Seminar: Redesigning a Nanobody Against a Caloramator Sensory Transduction Regulator

The target was a sensory transduction regulator from Caloramator, and the sequence shown may be only one domain of it. The binder was a nanobody. Residues are numbered sequentially along each chain.

Target sequence: MEIDAKALVLMKRENGVLQEELGSYEIEEGLNLVYKAYVEDGKVYLFLTTKDDVTDEEFTQIYDMYDIEKYSQMGYKVEEIDDEYNPMWCVELDFVDDHEEMQERLNDVILFHNDEMNRIYEEIR

Starting binder sequence: EVQLVESGGGVVQPGGSLRLSCVASRIDVRYSIMAWYRQTPGNQRDWLATILTSGYTTYADSVKGRFTVSRDNAKNTVYLQMNSLRPEDTALYYCRDLNGDYWGQGTLVTVSS

Backbone model:
């Protein structure tokens, strides 16, 4: 059975307030790992997390095993987000007007995150 | 099991060119984020270049303008074209599937007069 909620909506954010929709993009896999996303000053901020709640031990293991260096090698900035119940990362990428290109870049990041989480879960669970 | 096999390494004079190949099996390079690294003895592997599934490429500052990564989907192969080679480019060169975190065994490049 397929759930048809496979689109990520990017909203423009100005002064901390969501304004208008800039685009809606099909995500092949891993959309359930996206906590939120928005565009501010021409940059996409994409917040990625775990598929479910983790234990305190898993929390530490996941952050230790998550290879954030790969993001810079893909051309993106990443920041670990403190003070969340589950591990969370914010990936920063340029917003591009070309719908197909924007969609491809979003999928690259989200699929990569999904694969990274699967790799880690296979090790710790 | 995924396998990545690098080839094309060898001995070349400074200023020369060399093209490395990375042939993949049991993954489809069309749908993988692929990257090249190199390693000298006693050091960590240094990232050089990445090609995303979209075809977008990124490069480390040390090789930007001299190295080009590309992909041939029909041959399931990723290439690293290396131009204007320098003695400091001497290293063992690896390809890597970033999604699955698979590495090849490496191919040696020696740049010497």
């Amino acid at each position: 059975m397929e759930i048809d909620a496979k689109a990520l909506v990017l909203m423009k954010r100005e002064n901390g307030v969501l304004q208008e929709e800039l685009g809606s993009y099909e995500i092949e896999e891993g959309l359930n790992l996206v906590y939120k996303a928005y565009v501010e000053d021409g940059k996409v901020y994409l917040f990625l997390t775990t598929k479910d709640d983790v234990t305190d031990e898993e929390f530490t293991q996941i952050y230790d095993m998550y290879d954030i260096e790969k993001y810079s090698q893909m051309g993106y900035k990443v920041e670990e987000i403190d003070d969340e119940y589950n591990p969370m990362w914010c990936v920063e990428l340029d917003f591009v007007d070309d719908h197909e290109e924007m969609q491809e870049r979003l999928n690259d990041v989200i699929l990569f995150h999904n694969d990274e989480m699967n790799r880690i879960y296979e090790e710790i669970r | 099991e995924v396998q990545l096999v690098e080839s094309g390494g060898g001995v070349v004079q400074p200023g020369g060119s060399l093209r490395l190949s990375c042939v993949a099996s049991r993954i489809d390079v069309r749908y993988s984020i692929m990257a090249w690294y190199r390693q000298t003895p006693g050091n960590q592997r240094d990232w050089l270049a990445t090609i995303l599934t979209s075809g977008y490429t990124t490069y480390a500052d040390s090789v930007k303008g001299r190295f080009t990564v590309s992909r041939d989907n029909a041959k399931n192969t990723v290439y690293l074209q290396m131009n204007s080679l320098r003695p400091e480019d001497t290293a063992l060169y690896y390809c890597r599937d970033l999604n699955g975190d698979y590495w090849g065994q490496g191919t040696l490049v020696t740049v010497s007069s």

What I report is a predicted shift in binding, never a measured one, and the structures are computed models too.

In the starting model, all three CDR loops and part of the framework touched the target. In CDR1, I33 sat against target M74 and F112. In CDR2, L52 lay on target M74, Y76 and D108, T50 hydrogen-bonded to the backbone of target Q73, T53 hydrogen-bonded to D108, S54 rested on E104, and T58 rested on M74. Framework residues Y37 and W47 covered Q73. In CDR3, R96 formed a salt bridge with target D67 despite sitting near the like-charged K70, L98 used its backbone to hydrogen-bond to K70, N99 hydrogen-bonded to D115, and D101 formed a salt bridge with K70. Each candidate below was one mutation made on the best design so far, which I call the baseline.

1. The first candidate was T58N, in CDR2. Grafting T58N onto the baseline was predicted to improve its grip on the target. The old threonine only rested against target M74. The asparagine side chain kept that contact, touched G75 as well, and hydrogen-bonded to the backbone of target S72 and Q73. A likely reason is that the amide could bond with exposed backbone where threonine made no such bond. T58N joined the baseline.

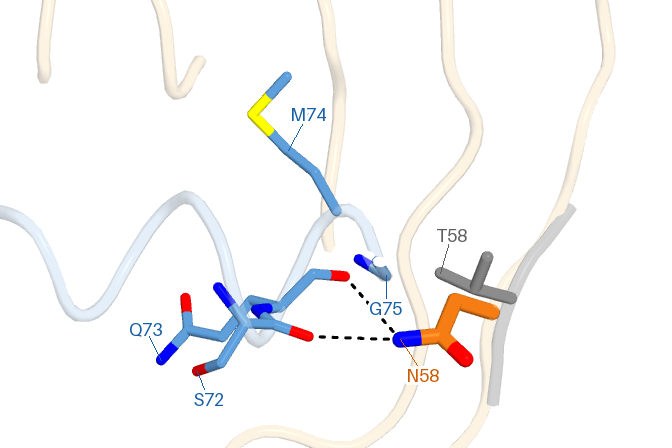
Close-up of T58N with target S72, Q73, M74 and G75; the old side chain is gray, the new one orange and the target's residues blue. Dashes in these pictures mark polar contacts in a single prediction; the text follows the consensus of the predictions, so the two can differ.

2. Next came D101T, in CDR3. Introduced into this binder, D101T was predicted to be a setback for binding. The baseline's D101 held a salt bridge with target K70, while T101 made no steady contact with the target at all. Threonine carries no charge, so losing the ion pair probably mattered. Some neighbors shifted too, with I33 leaving target F112 and Y37 no longer resting on Q73. The baseline kept D101.

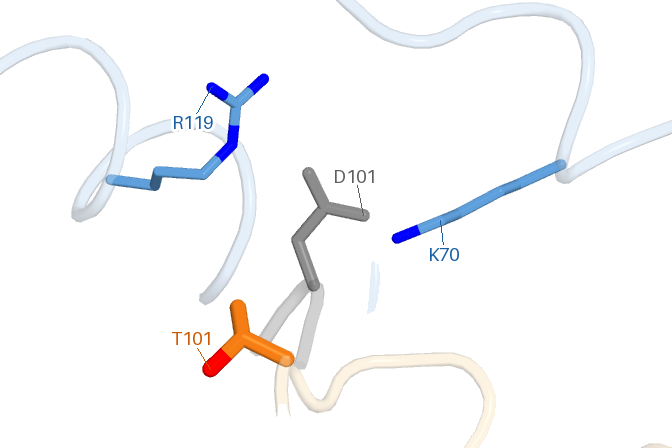
Close-up of D101T with target K70 and R119.

3. The third candidate was S54F, in CDR2. S54F was predicted to make binding stronger. S54 had touched target E104 and hydrogen-bonded to D108 through both its backbone and its side chain. F54 gave up those hydrogen bonds but lay against both E104 and D108, and nearby Y56 now reached target E101, E104 and R105. The larger aromatic surface may have more than repaid the lost polar contacts. S54F joined T58N in the baseline.

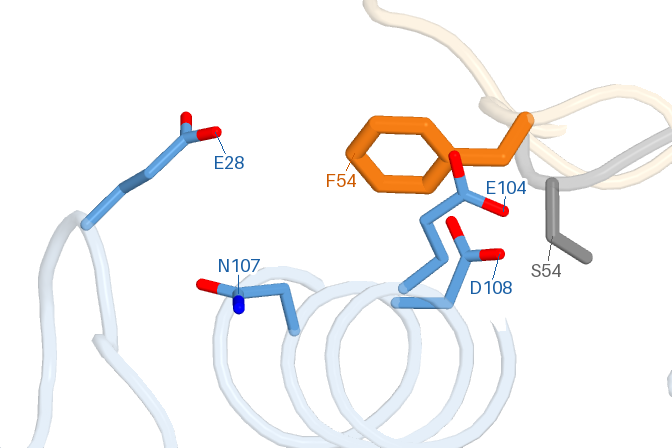
Close-up of S54F with target E28, E104, N107 and D108.

4. The same position was then tested with F54H. Grafting F54H onto the baseline was predicted to loosen its grip on the target. The histidine was hardly idle: it touched target E104 and R105 and hydrogen-bonded to D108. Yet Y56 lost E101 and its hydrogen bond to E104, and N58 came away from M74. Histidine is smaller and more polar than phenylalanine, which may explain why a new hydrogen bond did not compensate. F54 stayed.

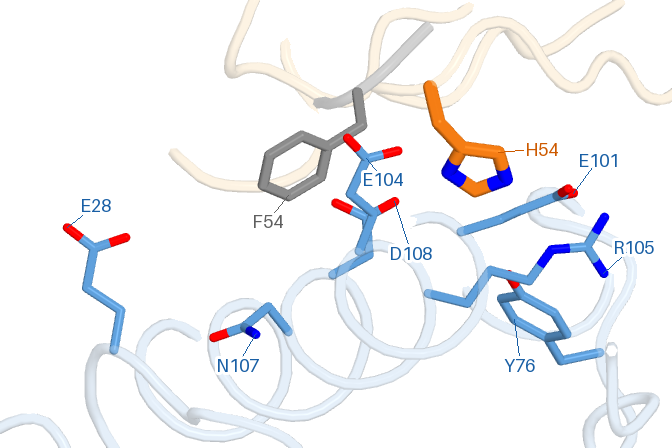
Close-up of F54H with target E28, Y76, E101, E104, R105, N107 and D108.

5. T50R came next, also in CDR2. Introduced into this binder, T50R was predicted to be a large setback for binding. In the baseline, the small T50 side chain hydrogen-bonded to the backbone of target Q73 and rested on that residue. With arginine, the model settled on no trustworthy placement, so there were no new contacts to read. One inference is that a long, charged side chain was too bulky for a spot filled by threonine. T50 stayed.

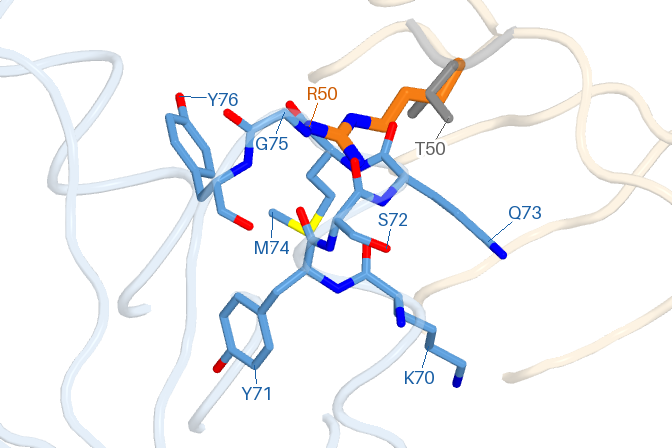
Close-up of T50R, with the variant laid onto the earlier design's pose, and target K70, Y71, S72, Q73, M74, G75 and Y76.

6. D101E returned to CDR3. D101E was predicted to make binding much weaker. Glutamate has the same negative charge as aspartate, but the salt bridge with target K70 disappeared, leaving only faint contact with K70 and R119. Y56 also lost target E104 and R105, and I33 lost F112. The extra length of glutamate is the plainest suspect, since the charge itself was preserved. D101 stayed.

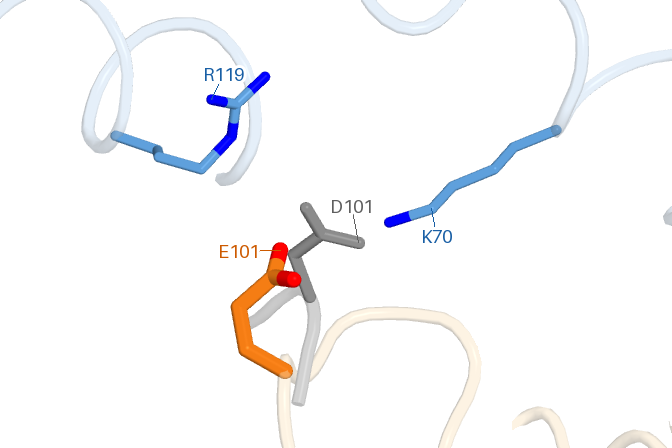
Close-up of D101E with target K70 and R119.

7. Next was N99Y, in CDR3. Grafting N99Y onto the baseline was predicted to loosen its grip on the target severely. N99 had hydrogen-bonded to target D115. Y99 turned up against F112 instead, and the D115 contact was gone. I33 lost its own place on F112, and Y56 lost E104 and R105. The much larger tyrosine may have disturbed an arrangement suited to a compact polar residue. N99 stayed.

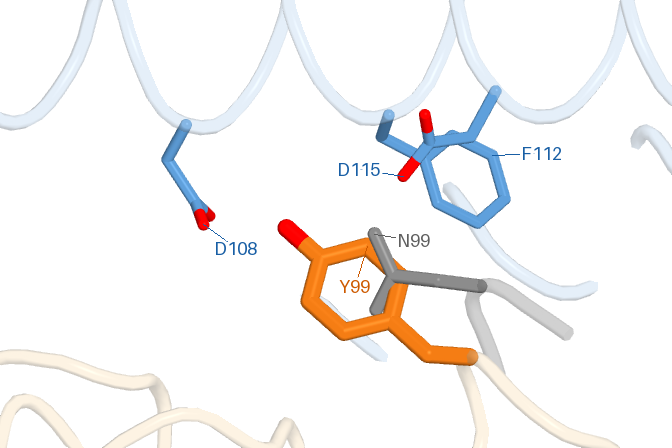
Close-up of N99Y with target D108, F112 and D115.

8. F54L gave position 54 another side chain. Introduced into this binder, F54L was predicted to be a large setback for binding. The baseline's F54 lay against target E104 and D108; the leucine version gave no reliable pose, so its contacts can't be compared. Leucine is greasy but has no aromatic ring, which suggests that being nonpolar was not enough here. F54 stayed.

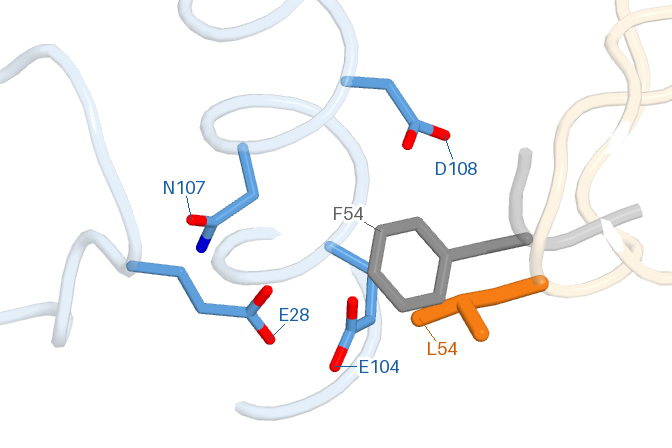
Close-up of F54L with target E28, E104, N107 and D108.

9. I33N moved to CDR1. I33N was predicted to make binding much weaker. I33 sat against target M74 and F112, two nonpolar residues. No dependable arrangement emerged for the asparagine version. The likely problem is polarity: asparagine would have to give up water to sit in greasy surroundings. I33 stayed.

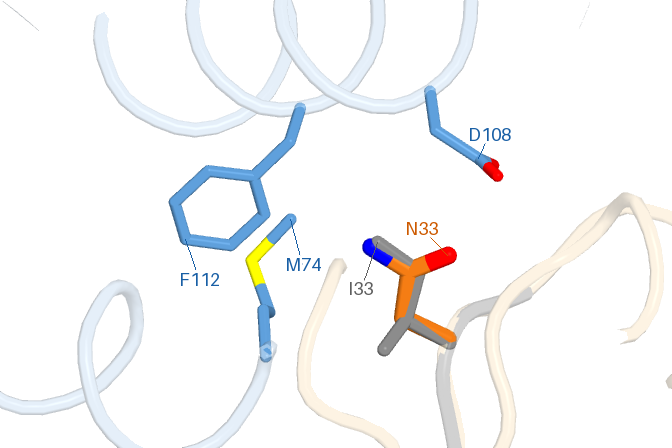
Close-up of I33N, with the variant laid onto the earlier design's pose, and target M74, D108 and F112.

10. L52A came next, in CDR2. Grafting L52A onto the baseline was predicted to loosen its grip on the target severely. L52 had covered target M74, Y76 and D108. A52 kept only a slight touch on D108, and Y56 lost E101 along with its hydrogen bond to E104. Alanine is probably too small to fill the space that leucine occupied. L52 stayed.

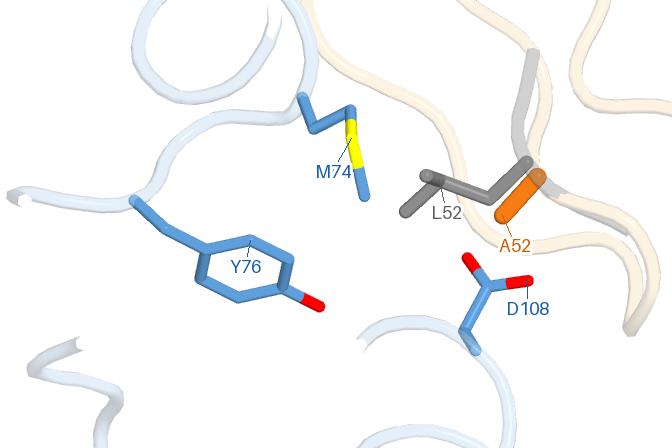
Close-up of L52A with target M74, Y76 and D108.

11. D101P was another candidate at the CDR3 aspartate. Introduced into this binder, D101P was predicted to be a large setback for binding. The baseline's D101 paired with target K70. Proline has no charge to offer K70, and it also stiffens the backbone, so either property could have hurt. The model found no convincing pose, which leaves the two unseparated. D101 stayed.

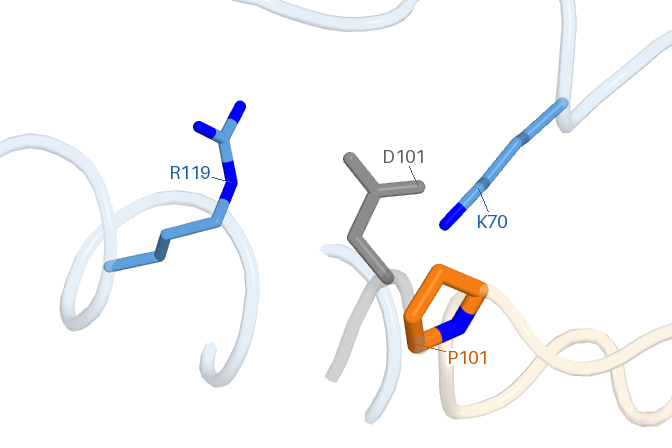
Close-up of D101P with target K70 and R119.

12. L52V tried a milder trim of the CDR2 leucine. L52V was predicted to make binding weaker. L52 had rested firmly on target M74, Y76 and D108; V52 only grazed M74 and D108 and missed Y76. Y56 lost its hydrogen bond to E104, and N58 lost its packing on M74 and G75. Valine is shorter than leucine, so reduced reach is a reasonable explanation. L52 stayed.

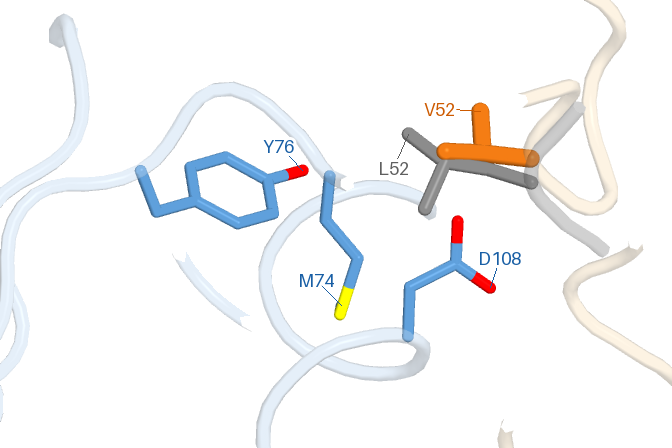
Close-up of L52V with target M74, Y76 and D108.

13. The next candidate was L98I, in CDR3. Grafting L98I onto the baseline was predicted to loosen its grip on the target severely. L98 touched target K70 and hydrogen-bonded to it through its backbone. Isoleucine is equally greasy and similar in size but branches closer to the backbone, so shape may be what counted. With no trustworthy pose for the variant, that remains a guess. L98 stayed.

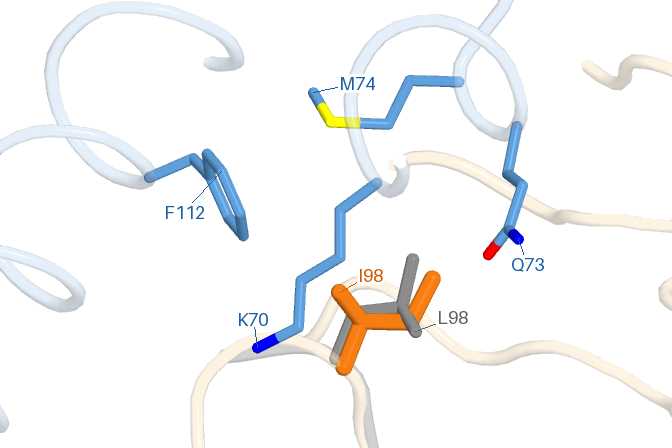
Close-up of L98I, with the variant laid onto the earlier design's pose, and target K70, Q73, M74 and F112.

14. Y56G removed a CDR2 side chain altogether. Introduced into this binder, Y56G was predicted to be a large setback for binding. Y56 had covered target E101, E104 and R105 and hydrogen-bonded to E104. G56 offered only a backbone hydrogen bond to D108. W47 gained a hydrogen bond to the Q73 backbone, but Y37 let go of Q73 and I33 lost F112. Losing the whole aromatic side chain is the simplest explanation. Y56 stayed.

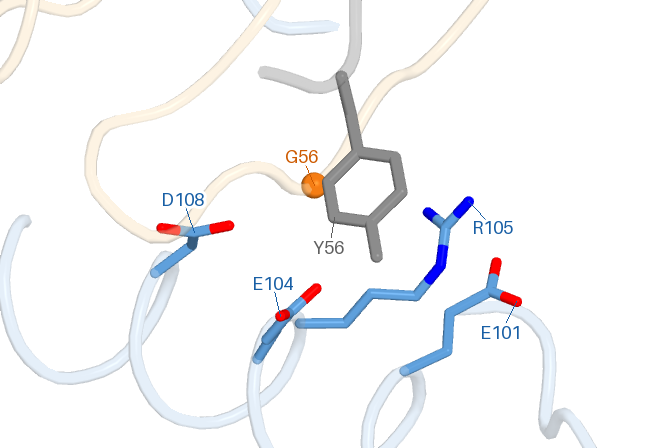
Close-up of Y56G with target E101, E104, R105 and D108.

15. I33D returned to CDR1. I33D was predicted to make binding much weaker. The isoleucine it replaced lay on target M74 and F112, and the aspartate version had no dependable pose. A negative charge is poorly suited to nonpolar neighbors, and target D108 nearby has the same charge. I33 stayed.

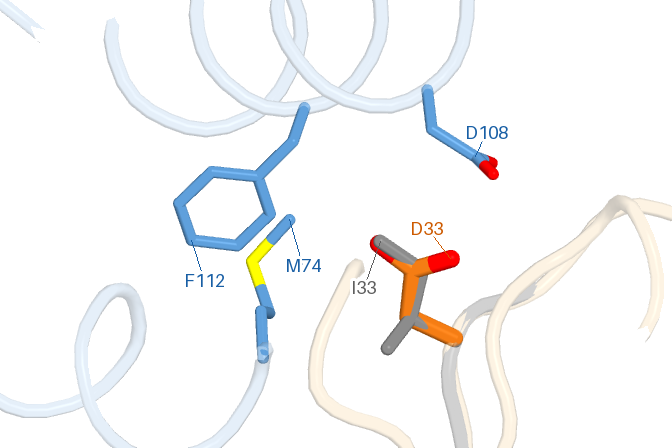
Close-up of I33D, with the variant laid onto the earlier design's pose, and target M74, D108 and F112.

16. L52I came next. Grafting L52I onto the baseline was predicted to loosen its grip on the target severely. I52 still touched target D108 but lost M74 and Y76. F54 moved from D108 toward E100 and E101, and I33 lost F112. Isoleucine matches leucine in size, so its different branching is the likely culprit. The contacts don't explain why it fared worse than valine. L52 stayed.

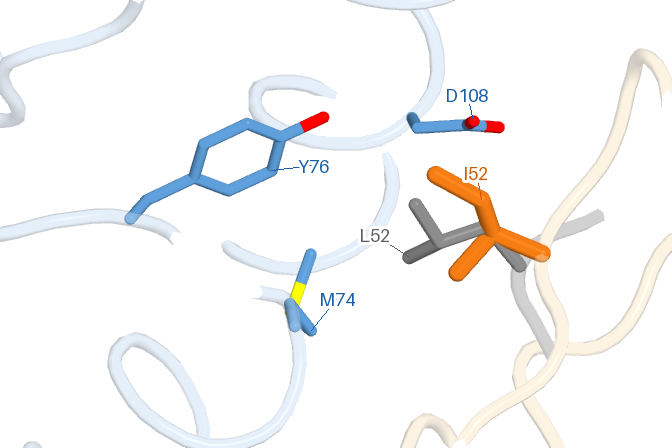
Close-up of L52I with target M74, Y76 and D108.

17. T53Q was the first candidate at position 53, in CDR2. Introduced into this binder, T53Q was predicted to be a neutral change for binding. T53 had hydrogen-bonded to target D108 through both backbone and side chain. Q53 lost both bonds and only brushed E28, D108 and L111. Perhaps the longer side chain's light touches offset the loss. With no gain, the baseline kept T53.

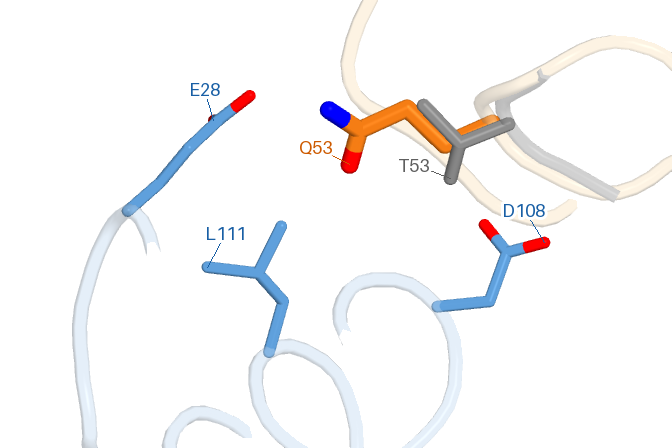
Close-up of T53Q with target E28, D108 and L111.

18. R96Q followed, in CDR3. R96Q was predicted to make binding much weaker. R96 had a salt bridge with target D67, though it also sat near the like-charged K70. Q96 made no steady contact, I33 lost F112, F54 lost D108, and Y56 lost its hydrogen bond to E104. Losing the positive charge may have contributed, but with so many shifts its share is unclear. R96 stayed.

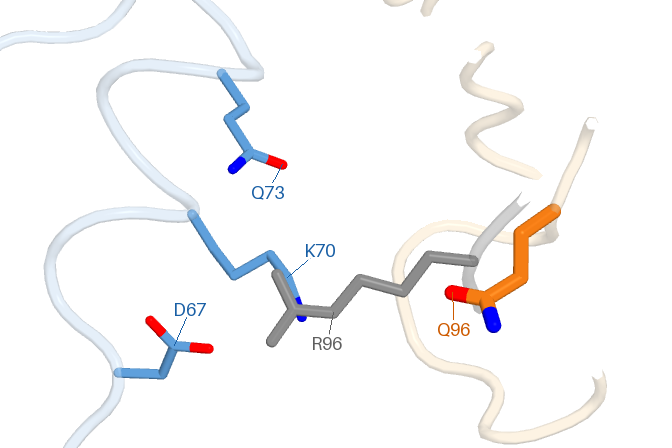
Close-up of R96Q with target D67, K70 and Q73.

19. T53Y brought an aromatic side chain to position 53. Grafting T53Y onto the baseline was predicted to improve its grip on the target greatly. Y53 kept the backbone hydrogen bond to target D108 and spread over D108, L111 and F112. F54 gained a backbone hydrogen bond to D108, and T50 now touched M74. The broad aromatic ring probably suited the nonpolar L111 and F112. R96 lost its salt bridge with D67, yet the overall prediction still rose sharply. T53Y joined the baseline.

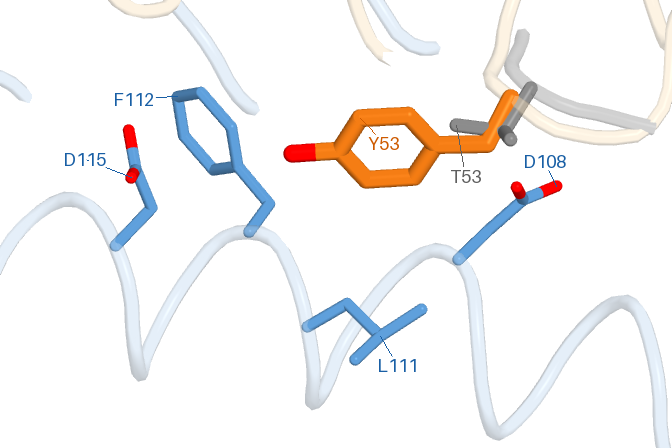
Close-up of T53Y with target D108, L111, F112 and D115.

That last candidate was the overall best, carrying T58N, S54F and T53Y. It was predicted to bind far better than the starting design, with a confidently modelled interface.

Final binder sequence: EVQLVESGGGVVQPGGSLRLSCVASRIDVRYSIMAWYRQTPGNQRDWLATILYFGYTNYADSVKGRFTVSRDNAKNTVYLQMNSLRPEDTALYYCRDLNGDYWGQGTLVTVSS

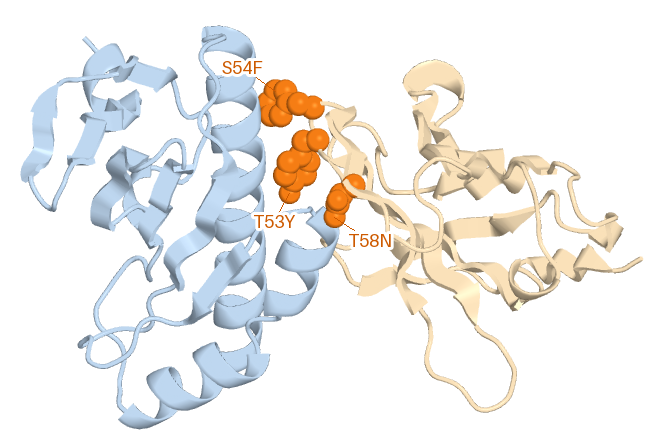
The whole final complex, with the target pale blue, the binder pale orange, and the side chains that differ from the start shown as orange spheres.

So what does this target want from a binder? Its site is mostly helical, with greasy M74, L111 and F112 set among charged residues such as K70, E104, D108 and D115. The predictions favor matching both characters.

For the greasy part, they favor isoleucine at 33, where both polar replacements did badly, and leucine at 52, where alanine, valine and isoleucine all lost ground. Tyrosine at 53 was far better than threonine, while glutamine changed nothing, so an aromatic ring appears to matter more than length alone. Phenylalanine at 54 beat serine, histidine and leucine, which favors a side chain both aromatic and nonpolar. Tyrosine at 56 also looks valuable, though only glycine was tried against it.

For the polar part, the predictions favor asparagine at 58 to reach the backbone of S72 and Q73, and aspartate at 101 to pair with K70. Threonine, glutamate and proline all did worse at 101, so charge and length both seem to count. Threonine at 50, asparagine at 99 and leucine at 98 are best left alone, on the evidence of one replacement each. Arginine at 96 also seems worth keeping, but the best design lacks its salt bridge with D67, so the reason remains open.

What to avoid, then, is polarity or charge at 33, trimming or rebranching the leucine at 52, bulk at 50 and 99, and any swap at 101 that gives up the K70 pairing.